The target is a peptidase inhibitor family I36 protein from Streptomyces luteireticuli.

Target sequence: MRVGFARLATCAGAVALLAGLSATSATATARVAPDSGDCRQGEFCLWDDADYQGRFGFFTSQVANLRQNGLNDNVSSVINKTDRSWCLYRDADFSGEYRVIRPGQWVPNLRNSTWGFNDMASSARPC

Starting antibody Fv, numbered sequentially along each chain: VH: QVQLKQSDAELVKPGASVKISCKASGYALDSNPLHWVKQKPEQGLDWIGYINLRLGLLKYNEKFKDKVTLTADKSSSTASMHLNSLTSEDSAVYFCKREELDISYWGQGTTLTVSS VL: DILMTQSHKFMSTSVGDRVSITCKASQDIFNLLAWYQQKPGRSPKVLIYSASKRFTGVPDRFTGSGSGTDFTLTISNVQSEDLTDYFCQQYLEVTQTFGVGTKLELK

Predicted starting complex, target first:
Amino acid sequence: MRVGFARLATCAGAVALLAGLSATSATATARVAPDSGDCRQGEFCLWDDADYQGRFGFFTSQVANLRQNGLNDNVSSVINKTDRSWCLYRDADFSGEYRVIRPGQWVPNLRNSTWGFNDMASSARPC
Amino acid sequence: QVQLKQSDAELVKPGASVKISCKASGYALDSNPLHWVKQKPEQGLDWIGYINLRLGLLKYNEKFKDKVTLTADKSSSTASMHLNSLTSEDSAVYFCKREELDISYWGQGTTLTVSS
Amino acid sequence: DILMTQSHKFMSTSVGDRVSITCKASQDIFNLLAWYQQKPGRSPKVLIYSASKRFTGVPDRFTGSGSGTDFTLTISNVQSEDLTDYFCQQYLEVTQTFGVGTKLELK
């Protein structure tokens, strides 16, 4: 399981594949939409900051305790590029309050009133 | 006002191909996943597939994967469904629909009639 | 695929009555269910989403309930314009599936 900070490409959001190379040695330029390129097809992806920023974890199977990935109680954004819904649980071992993230769903900020689940996730699995 | 306008009804012969279009207005085509659904009289609805331009995802119902090709062009705000090798079983109303979270908004439908 | 079953294809009712239309999922879909109304020749219109939330502008007489596998659309004080087709849809998995519909008819 690959878990890490933003890719080593750049600290400025890891969008390194940018419009023009002019004078941007310290800056990455976004493409048409916010760059979520770290999340690959078939992966369930979590970030500890909103808008797909900060510490990154990706999963193809359940994770009973996000502490092992440095993400426990810190998840703020989510992308589901799998064909399955995934359940984000408040407690480890798939317990407690949960939210369902459907296939093809992107969540820029779990604090949003639709979700109300920012910094709460401790485990996740396909559901 | 957000709107999905579909192309006009089609009457075609067996064995032909057809393209049904769905033009979006009032929102960017990559702001929501766009789904296609088939409805036959007195039968249920069948999900055909979807395009998720934001995430670069394309998925077909296995039932339709050899029948249908889905495309979308953001610059013209138009999604299209191409159906090949038409038979009478393809006669139906076809809908595009955009999905914003838990709520779907449907186009007006395109009636396809396949007749000898 | 998740099978959505509406056990009654037709239901007879009278204006002013209360009627309940059921929908059963072949597996737990949580609350990821929508109810639609469809009049002849028209596109489906959402009534209820998330199993129980009424869409904007939908009259209070339409109520959705249930979770998991068993869901109900209840129409209180049926009006003549309500005598049409209703179907459920699950949106838990990528392949969305639909009930075959229940047509409300005048008794």

All structures and binding outcomes here are computational predictions, and none has been measured.

## Light-chain 92 and 96

The first mutant changes light-chain L to H at position 92 and Q to N at position 96. L92 rests against target S85 and makes a backbone hydrogen bond to it, while Q96 grazes target R102. My read on the prediction is a large loss in affinity, so the starting design remains the reference, the best design so far. H92 keeps the S85 contacts and adds a hydrogen bond to the backbone of target C127, while N96 has no lasting contact. These small differences do not explain the loss.

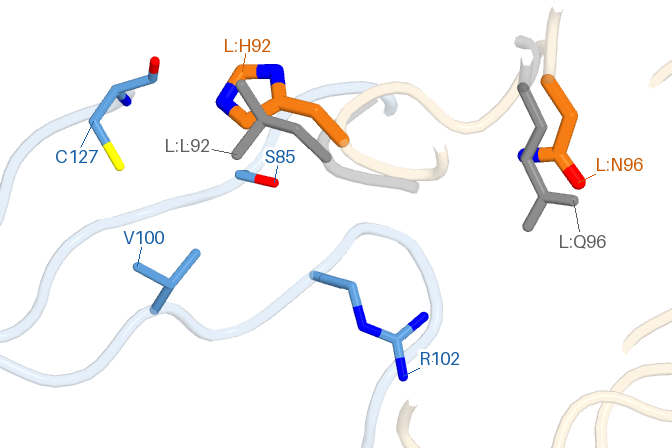
Light-chain L92H and Q96N near target S85, R102 and C127, with old side chains gray, new ones orange and target residues blue. Throughout, dashed lines are the polar contacts of just the one model drawn; a bond that most other predictions lack is treated as absent in the text.

## Heavy-chain 54

Heavy-chain R to Y at position 54 replaces a CDR-H2 residue lying against target W106. Grafting it onto the reference improves the predicted grip, and this mutant becomes the reference. Y54 keeps W106, adds packing against target P34 and forms a backbone hydrogen bond with target A33. An aromatic ring plausibly suits these proline and tryptophan rings better than a flexible, charged chain.

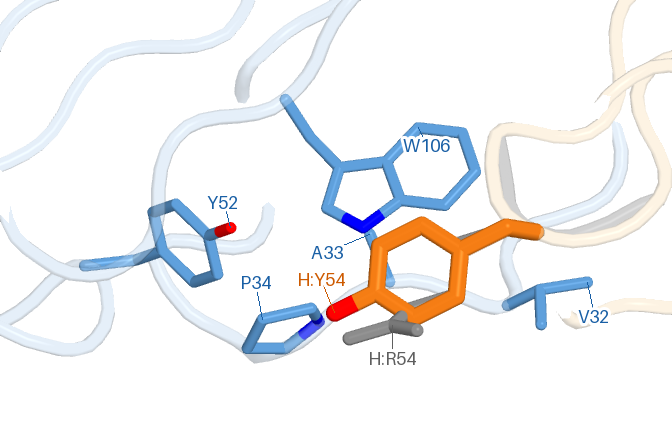
Heavy-chain R54Y near target A33, P34 and W106, with the old binder overlaid on the new pose.

## Heavy-chain 52

Heavy-chain N to R at position 52 alters a residue hydrogen-bonded to the backbone of target G104. The model suggests this renders the binder far less potent. No reliable pose emerges, but arginine is probably too long for a spot so close to the target backbone.

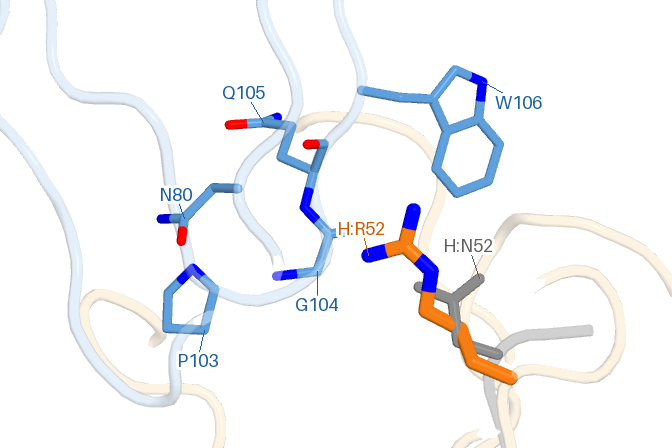
Heavy-chain N52R, overlaid on the reference pose, near target G104 and W106.

## Heavy-chain 55 and light-chain 94

This mutant pairs heavy-chain L to Y at position 55 with light-chain V to Y at position 94. L55 nestles among target I79, K81, G104 and W106, and V94 lies against target D83 and P103. The predicted effect on binding is strongly negative. The binder cannot be placed with confidence, and either bulky ring could be crowding its site.

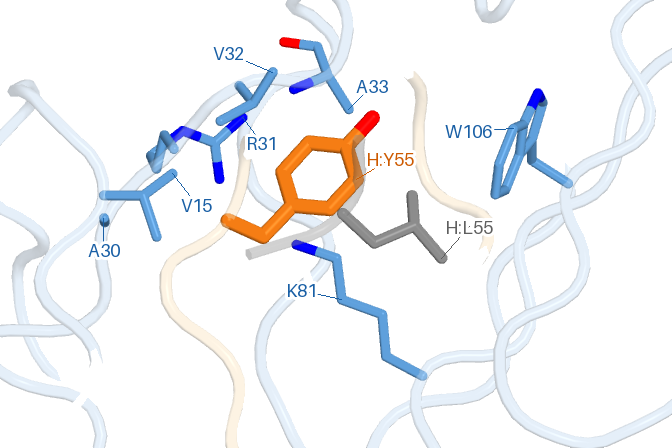
Heavy-chain L55Y, overlaid on the reference pose, near target K81 and W106.

## Heavy-chain 33, 50 and 58

The heavy-chain mutations are P to L at position 33, Y to L at position 50 and L to I at position 58. P33 sits against target W106, Y50 brushes target P103 and G104, and L58 skims target L18 and S22. Swapped into the reference, they severely impair predicted binding. The binder docks differently, with L33 just reaching target P103 and the other two making no consistent contact. Losing the proline against W106 may matter, but it is not tested alone.

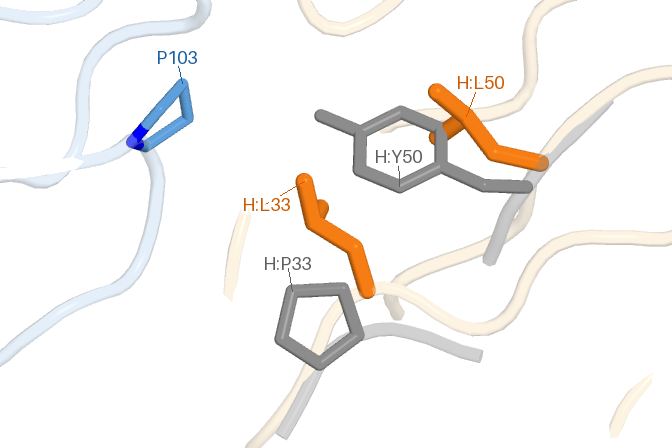
Heavy-chain P33L and Y50L near target P103, with the old binder overlaid on the new pose.

## Heavy-chain 31 and 54

Heavy-chain S to D at position 31 accompanies Y to R at position 54. S31 grazes target W106, while Y54 contacts target A33, P34 and W106. With both mutations, predicted binding comes out about equal to the reference, which stays. D31 also just grazes W106, and R54 retains only its W106 packing. Since tyrosine did better than arginine earlier, D31 may be compensating, though the contacts do not show how.

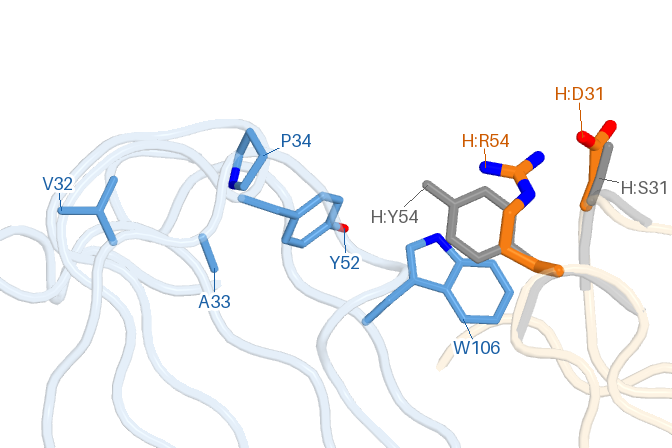
Heavy-chain Y54R and S31D near target A33, P34 and W106.

## Aspartate at heavy-chain 55

Heavy-chain L to D at position 55 changes the leucine that sits among target I79, K81, G104 and W106 and makes a backbone hydrogen bond to K81. My read is a steep loss in predicted affinity. There is no dependable pose. Despite the nearby lysine, this site probably wants nonpolar surface, and burying a carboxylate is costly.

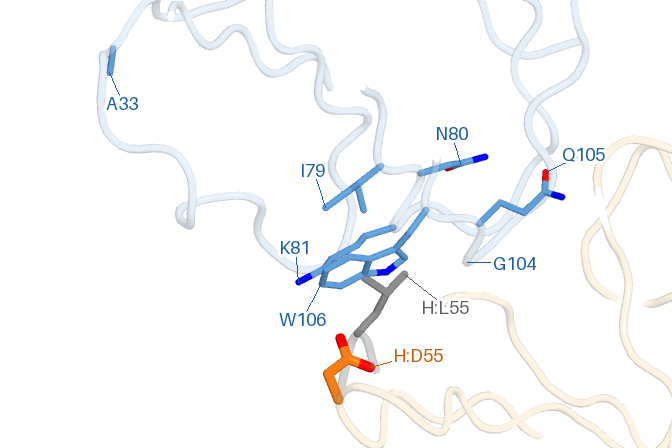
Heavy-chain L55D near target I79, K81 and W106.

## Arginine at heavy-chain 55

Heavy-chain L to R at position 55 puts the opposite charge in that same site. Grafting it onto the reference greatly loosens the modelled grip, and again no pose is trustworthy. With both charges faring badly, the likely common cause is the loss of leucine's compact, hydrophobic fit.

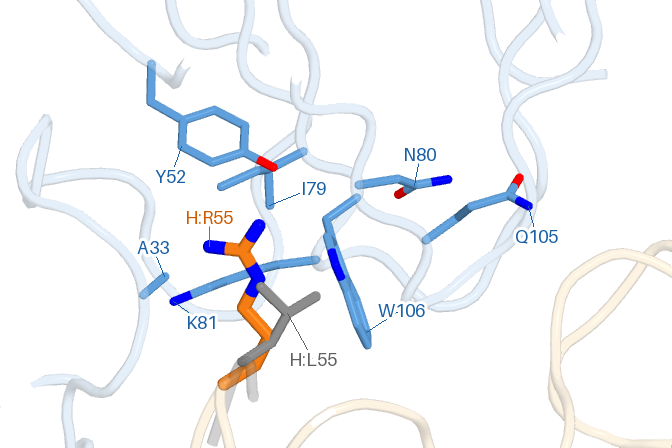
Heavy-chain L55R, overlaid on the reference pose, near target I79, K81 and W106.

## Heavy-chain 31 and light-chain 30

Heavy-chain S to D at position 31 now comes with light-chain F to L at position 30. S31 brushes target W106, and F30, in CDR-L1, lies against target Y98 and C127. The pair is predicted to make the binder more potent, and both mutations enter the reference. The pose shifts, D31 still only brushes W106, and L30 keeps C127 but leaves Y98. The smaller side chain may let the binder settle better, but neither mutation can be credited alone.

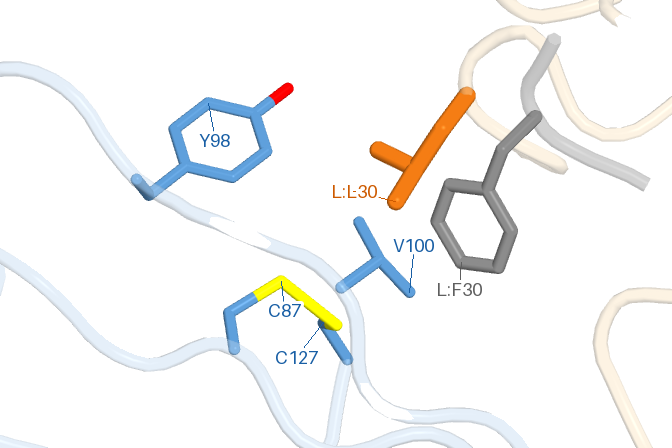
Light-chain F30L near target Y98 and C127.

## Light-chain 94

Light-chain V to L at position 94 lengthens a residue that rests on target D83 and P103 and shares a backbone hydrogen bond with D83. The computed effect on binding is neutral, so the reference stands. L94 preserves these contacts, although heavy-chain K59 stops packing against D83. The site seems to accept either aliphatic side chain.

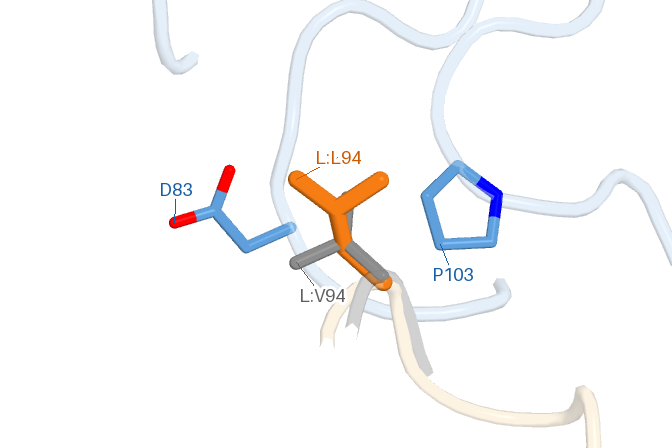
Light-chain V94L near target D83 and P103.

## Heavy-chain 101 and light-chain 31

This mutant has heavy-chain L to G at position 101 and light-chain N to H at position 31. L101, in CDR-H3, touches target T114 and makes a backbone hydrogen bond to target R102, while N31 has no regular partner. Swapped in, the mutations leave predicted binding essentially unaltered, and neither is kept. In a shifted pose, G101 loses T114 but holds the hydrogen bond, H31 skims target Y98 and V100, and light-chain L32 gains V100. The backbone at heavy-chain 101 may matter more than the leucine side chain.

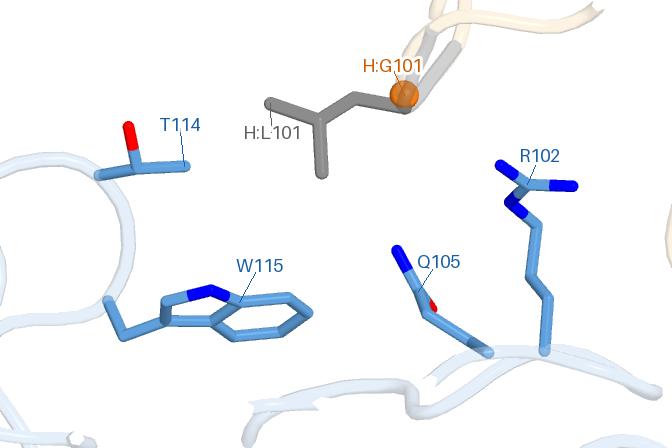
Heavy-chain L101G near target R102 and T114.

## Light-chain 92, 93 and 94

In light-chain CDR-L3, the mutations are L to I at position 92, E to L at position 93 and V to L at position 94. L92 contacts target S85 and C127, E93 grazes target D83 and P103, and V94 rests on that same pair. With these, predicted binding comes out stronger, and this mutant becomes the reference.

I92 keeps C127 and adds a backbone-to-backbone hydrogen bond with S85, L93 lies against target R84, and L94 keeps valine's contacts. Elsewhere, heavy-chain Y54 gains a hydrogen bond to target Y52, light-chain L32 reaches target V100, and heavy-chain K59 loses its D83 packing. Because V94L alone was neutral, the gain probably involves position 92 or 93. Leucine at 93 may suit the nonpolar stem of R84 while removing a negative charge near D83.

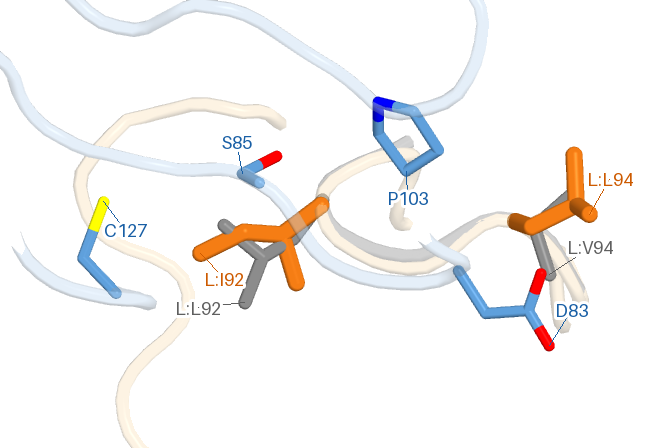
Light-chain L92I and V94L near target D83, S85, P103 and C127.

## Heavy-chain 57 and 101, light-chain 94

Heavy-chain L to S at position 57 and L to E at position 101 join light-chain L to P at position 94. L57 lies against target Q41 and K81, L101 contacts target R102 and T114, and L94 shares a backbone hydrogen bond with target D83. My read on the model is a major loss in affinity. No convincing pose is found. Proline cannot donate a backbone hydrogen bond and serine offers little packing, but the blame cannot be apportioned.

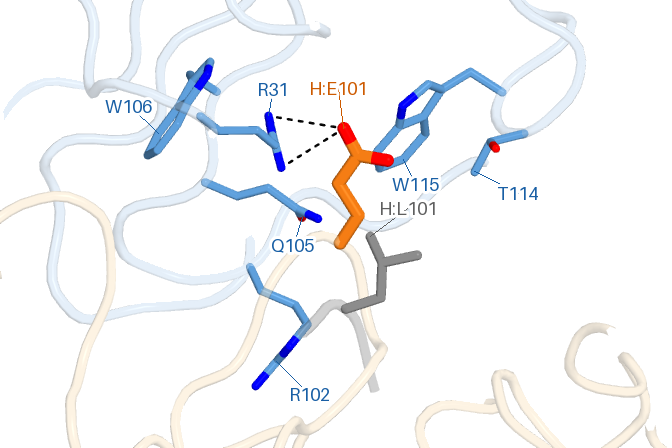
Heavy-chain L101E near target R102 and T114.

## Heavy-chain 54 and light-chain 91

Here heavy-chain Y to S at position 54 is combined with light-chain Y to W at position 91. Y54 contacts target Y52 and W106, and Y91 lies against target R102. Grafting these onto the reference loosens the predicted grip. S54 touches target P34 and W106 and hydrogen-bonds to target R31 instead of Y52. W91 stays on R102, but light-chain L32 loses target V100. Either the missing ring at 54 or the larger one at 91 could be responsible.

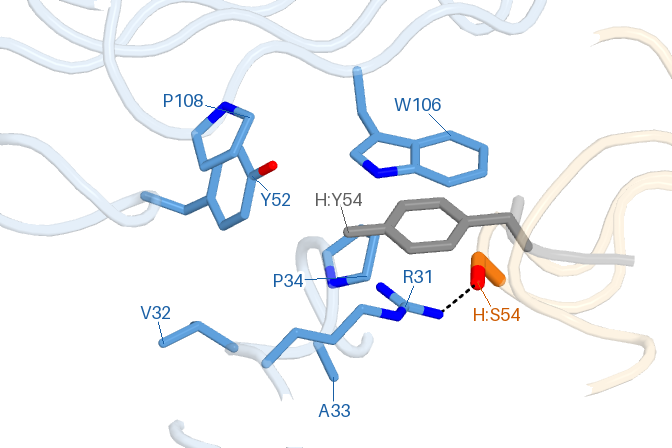
Heavy-chain Y54S near target R31, P34, Y52 and W106.

## Heavy-chain 33 and 55, light-chain 93

Heavy-chain P to G at position 33 and L to D at position 55 come with light-chain L to F at position 93. P33 and L55 both contact target W106, L55 also meets target I79, K81 and G104, and L93 rests on target R84. The model suggests a far less potent binder. F93 keeps R84 and D55 forms a salt bridge with K81, but G33 loses contact, and the hydrogen bonds from heavy-chain N52 and Y54 disappear. The salt bridge apparently cannot repay the lost packing.

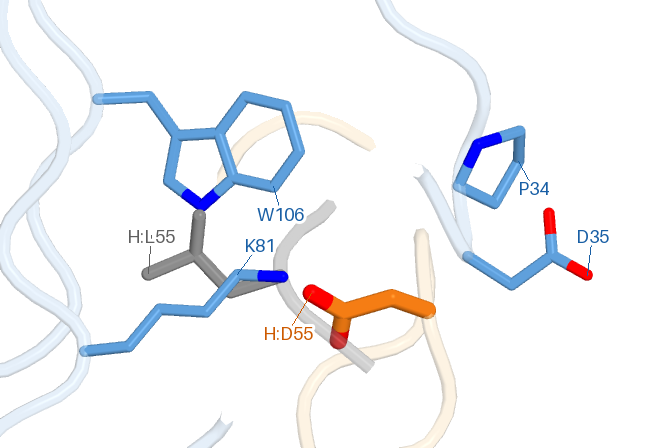
Heavy-chain L55D near target K81 and W106, with the old binder overlaid on the new pose.

## Heavy-chain 54 and 102

The heavy-chain mutations are Y to I at position 54 and D to I at position 102. Y54 contacts target Y52 and W106, and D102 forms a salt bridge with target R102. The predicted effect on binding is sharply negative, and the pose is uncertain. Isoleucine can replace neither the tyrosine's hydroxyl nor the aspartate's charge, so both mutations may contribute.

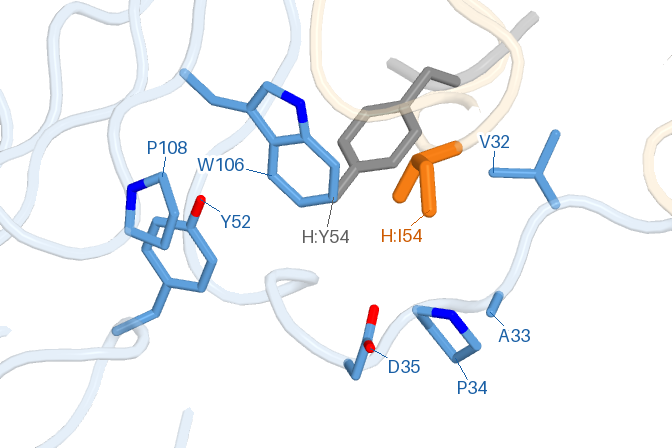
Heavy-chain Y54I near target Y52 and W106.

## Heavy-chain 55 and light-chain 91

Heavy-chain L to D at position 55 is paired with light-chain Y to E at position 91. L55 occupies the site between target I79, K81, G104 and W106, and Y91 rests on target R102. Swapped into the reference, they badly impair predicted binding, leaving no credible pose. L55D alone did similar damage earlier, so this says little about E91.

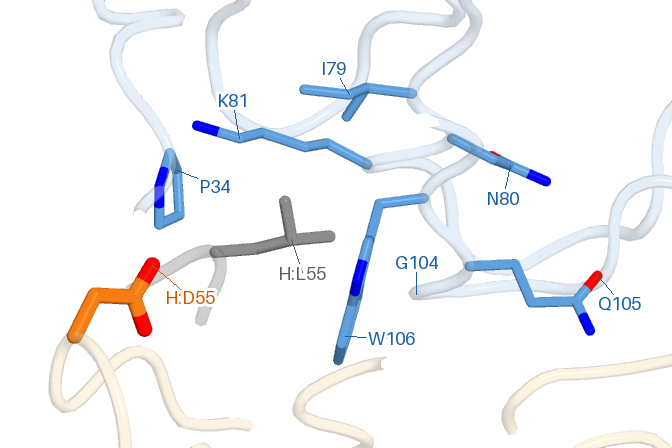
Heavy-chain L55D, overlaid on the reference pose, near target I79, K81 and W106.

## What this target wants

The best design carries heavy-chain S31D and R54Y with light-chain F30L, L92I, E93L and V94L. It is predicted to bind far better than the starting design, with a confidently modelled interface.

Final sequence: VH: QVQLKQSDAELVKPGASVKISCKASGYALDDNPLHWVKQKPEQGLDWIGYINLYLGLLKYNEKFKDKVTLTADKSSSTASMHLNSLTSEDSAVYFCKREELDISYWGQGTTLTVSS VL: DILMTQSHKFMSTSVGDRVSITCKASQDILNLLAWYQQKPGRSPKVLIYSASKRFTGVPDRFTGSGSGTDFTLTISNVQSEDLTDYFCQQYILLTQTFGVGTKLELK

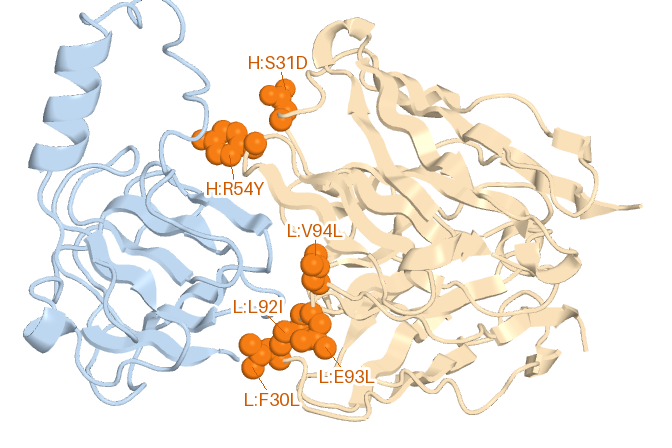
The final complex, with the target pale blue, the binder pale orange and side chains that differ from the start as orange spheres.

Around target I79, K81, G104 and W106, the predictions favor close packing from heavy-chain L55, a short polar N52 reaching the target backbone, and tyrosine at heavy-chain 54. Heavy-chain P33 and L57 add packing, though neither is tested alone.

Target R102 is held by salt bridges from heavy-chain E99 and D102, a backbone hydrogen bond from heavy-chain 101, and the ring of light-chain Y91, while heavy-chain K59 pairs with target D83. Along target D83 to S85 and C127, the predictions favor aliphatic residues at light-chain 30 and 92 to 94, with the CDR-L3 backbone hydrogen bonds intact.

The clearest things to avoid are either charge at heavy-chain 55 and arginine at heavy-chain 52. Combinations that remove heavy-chain P33 or D102, or put tyrosine or proline at light-chain 94, also fare poorly in the predictions.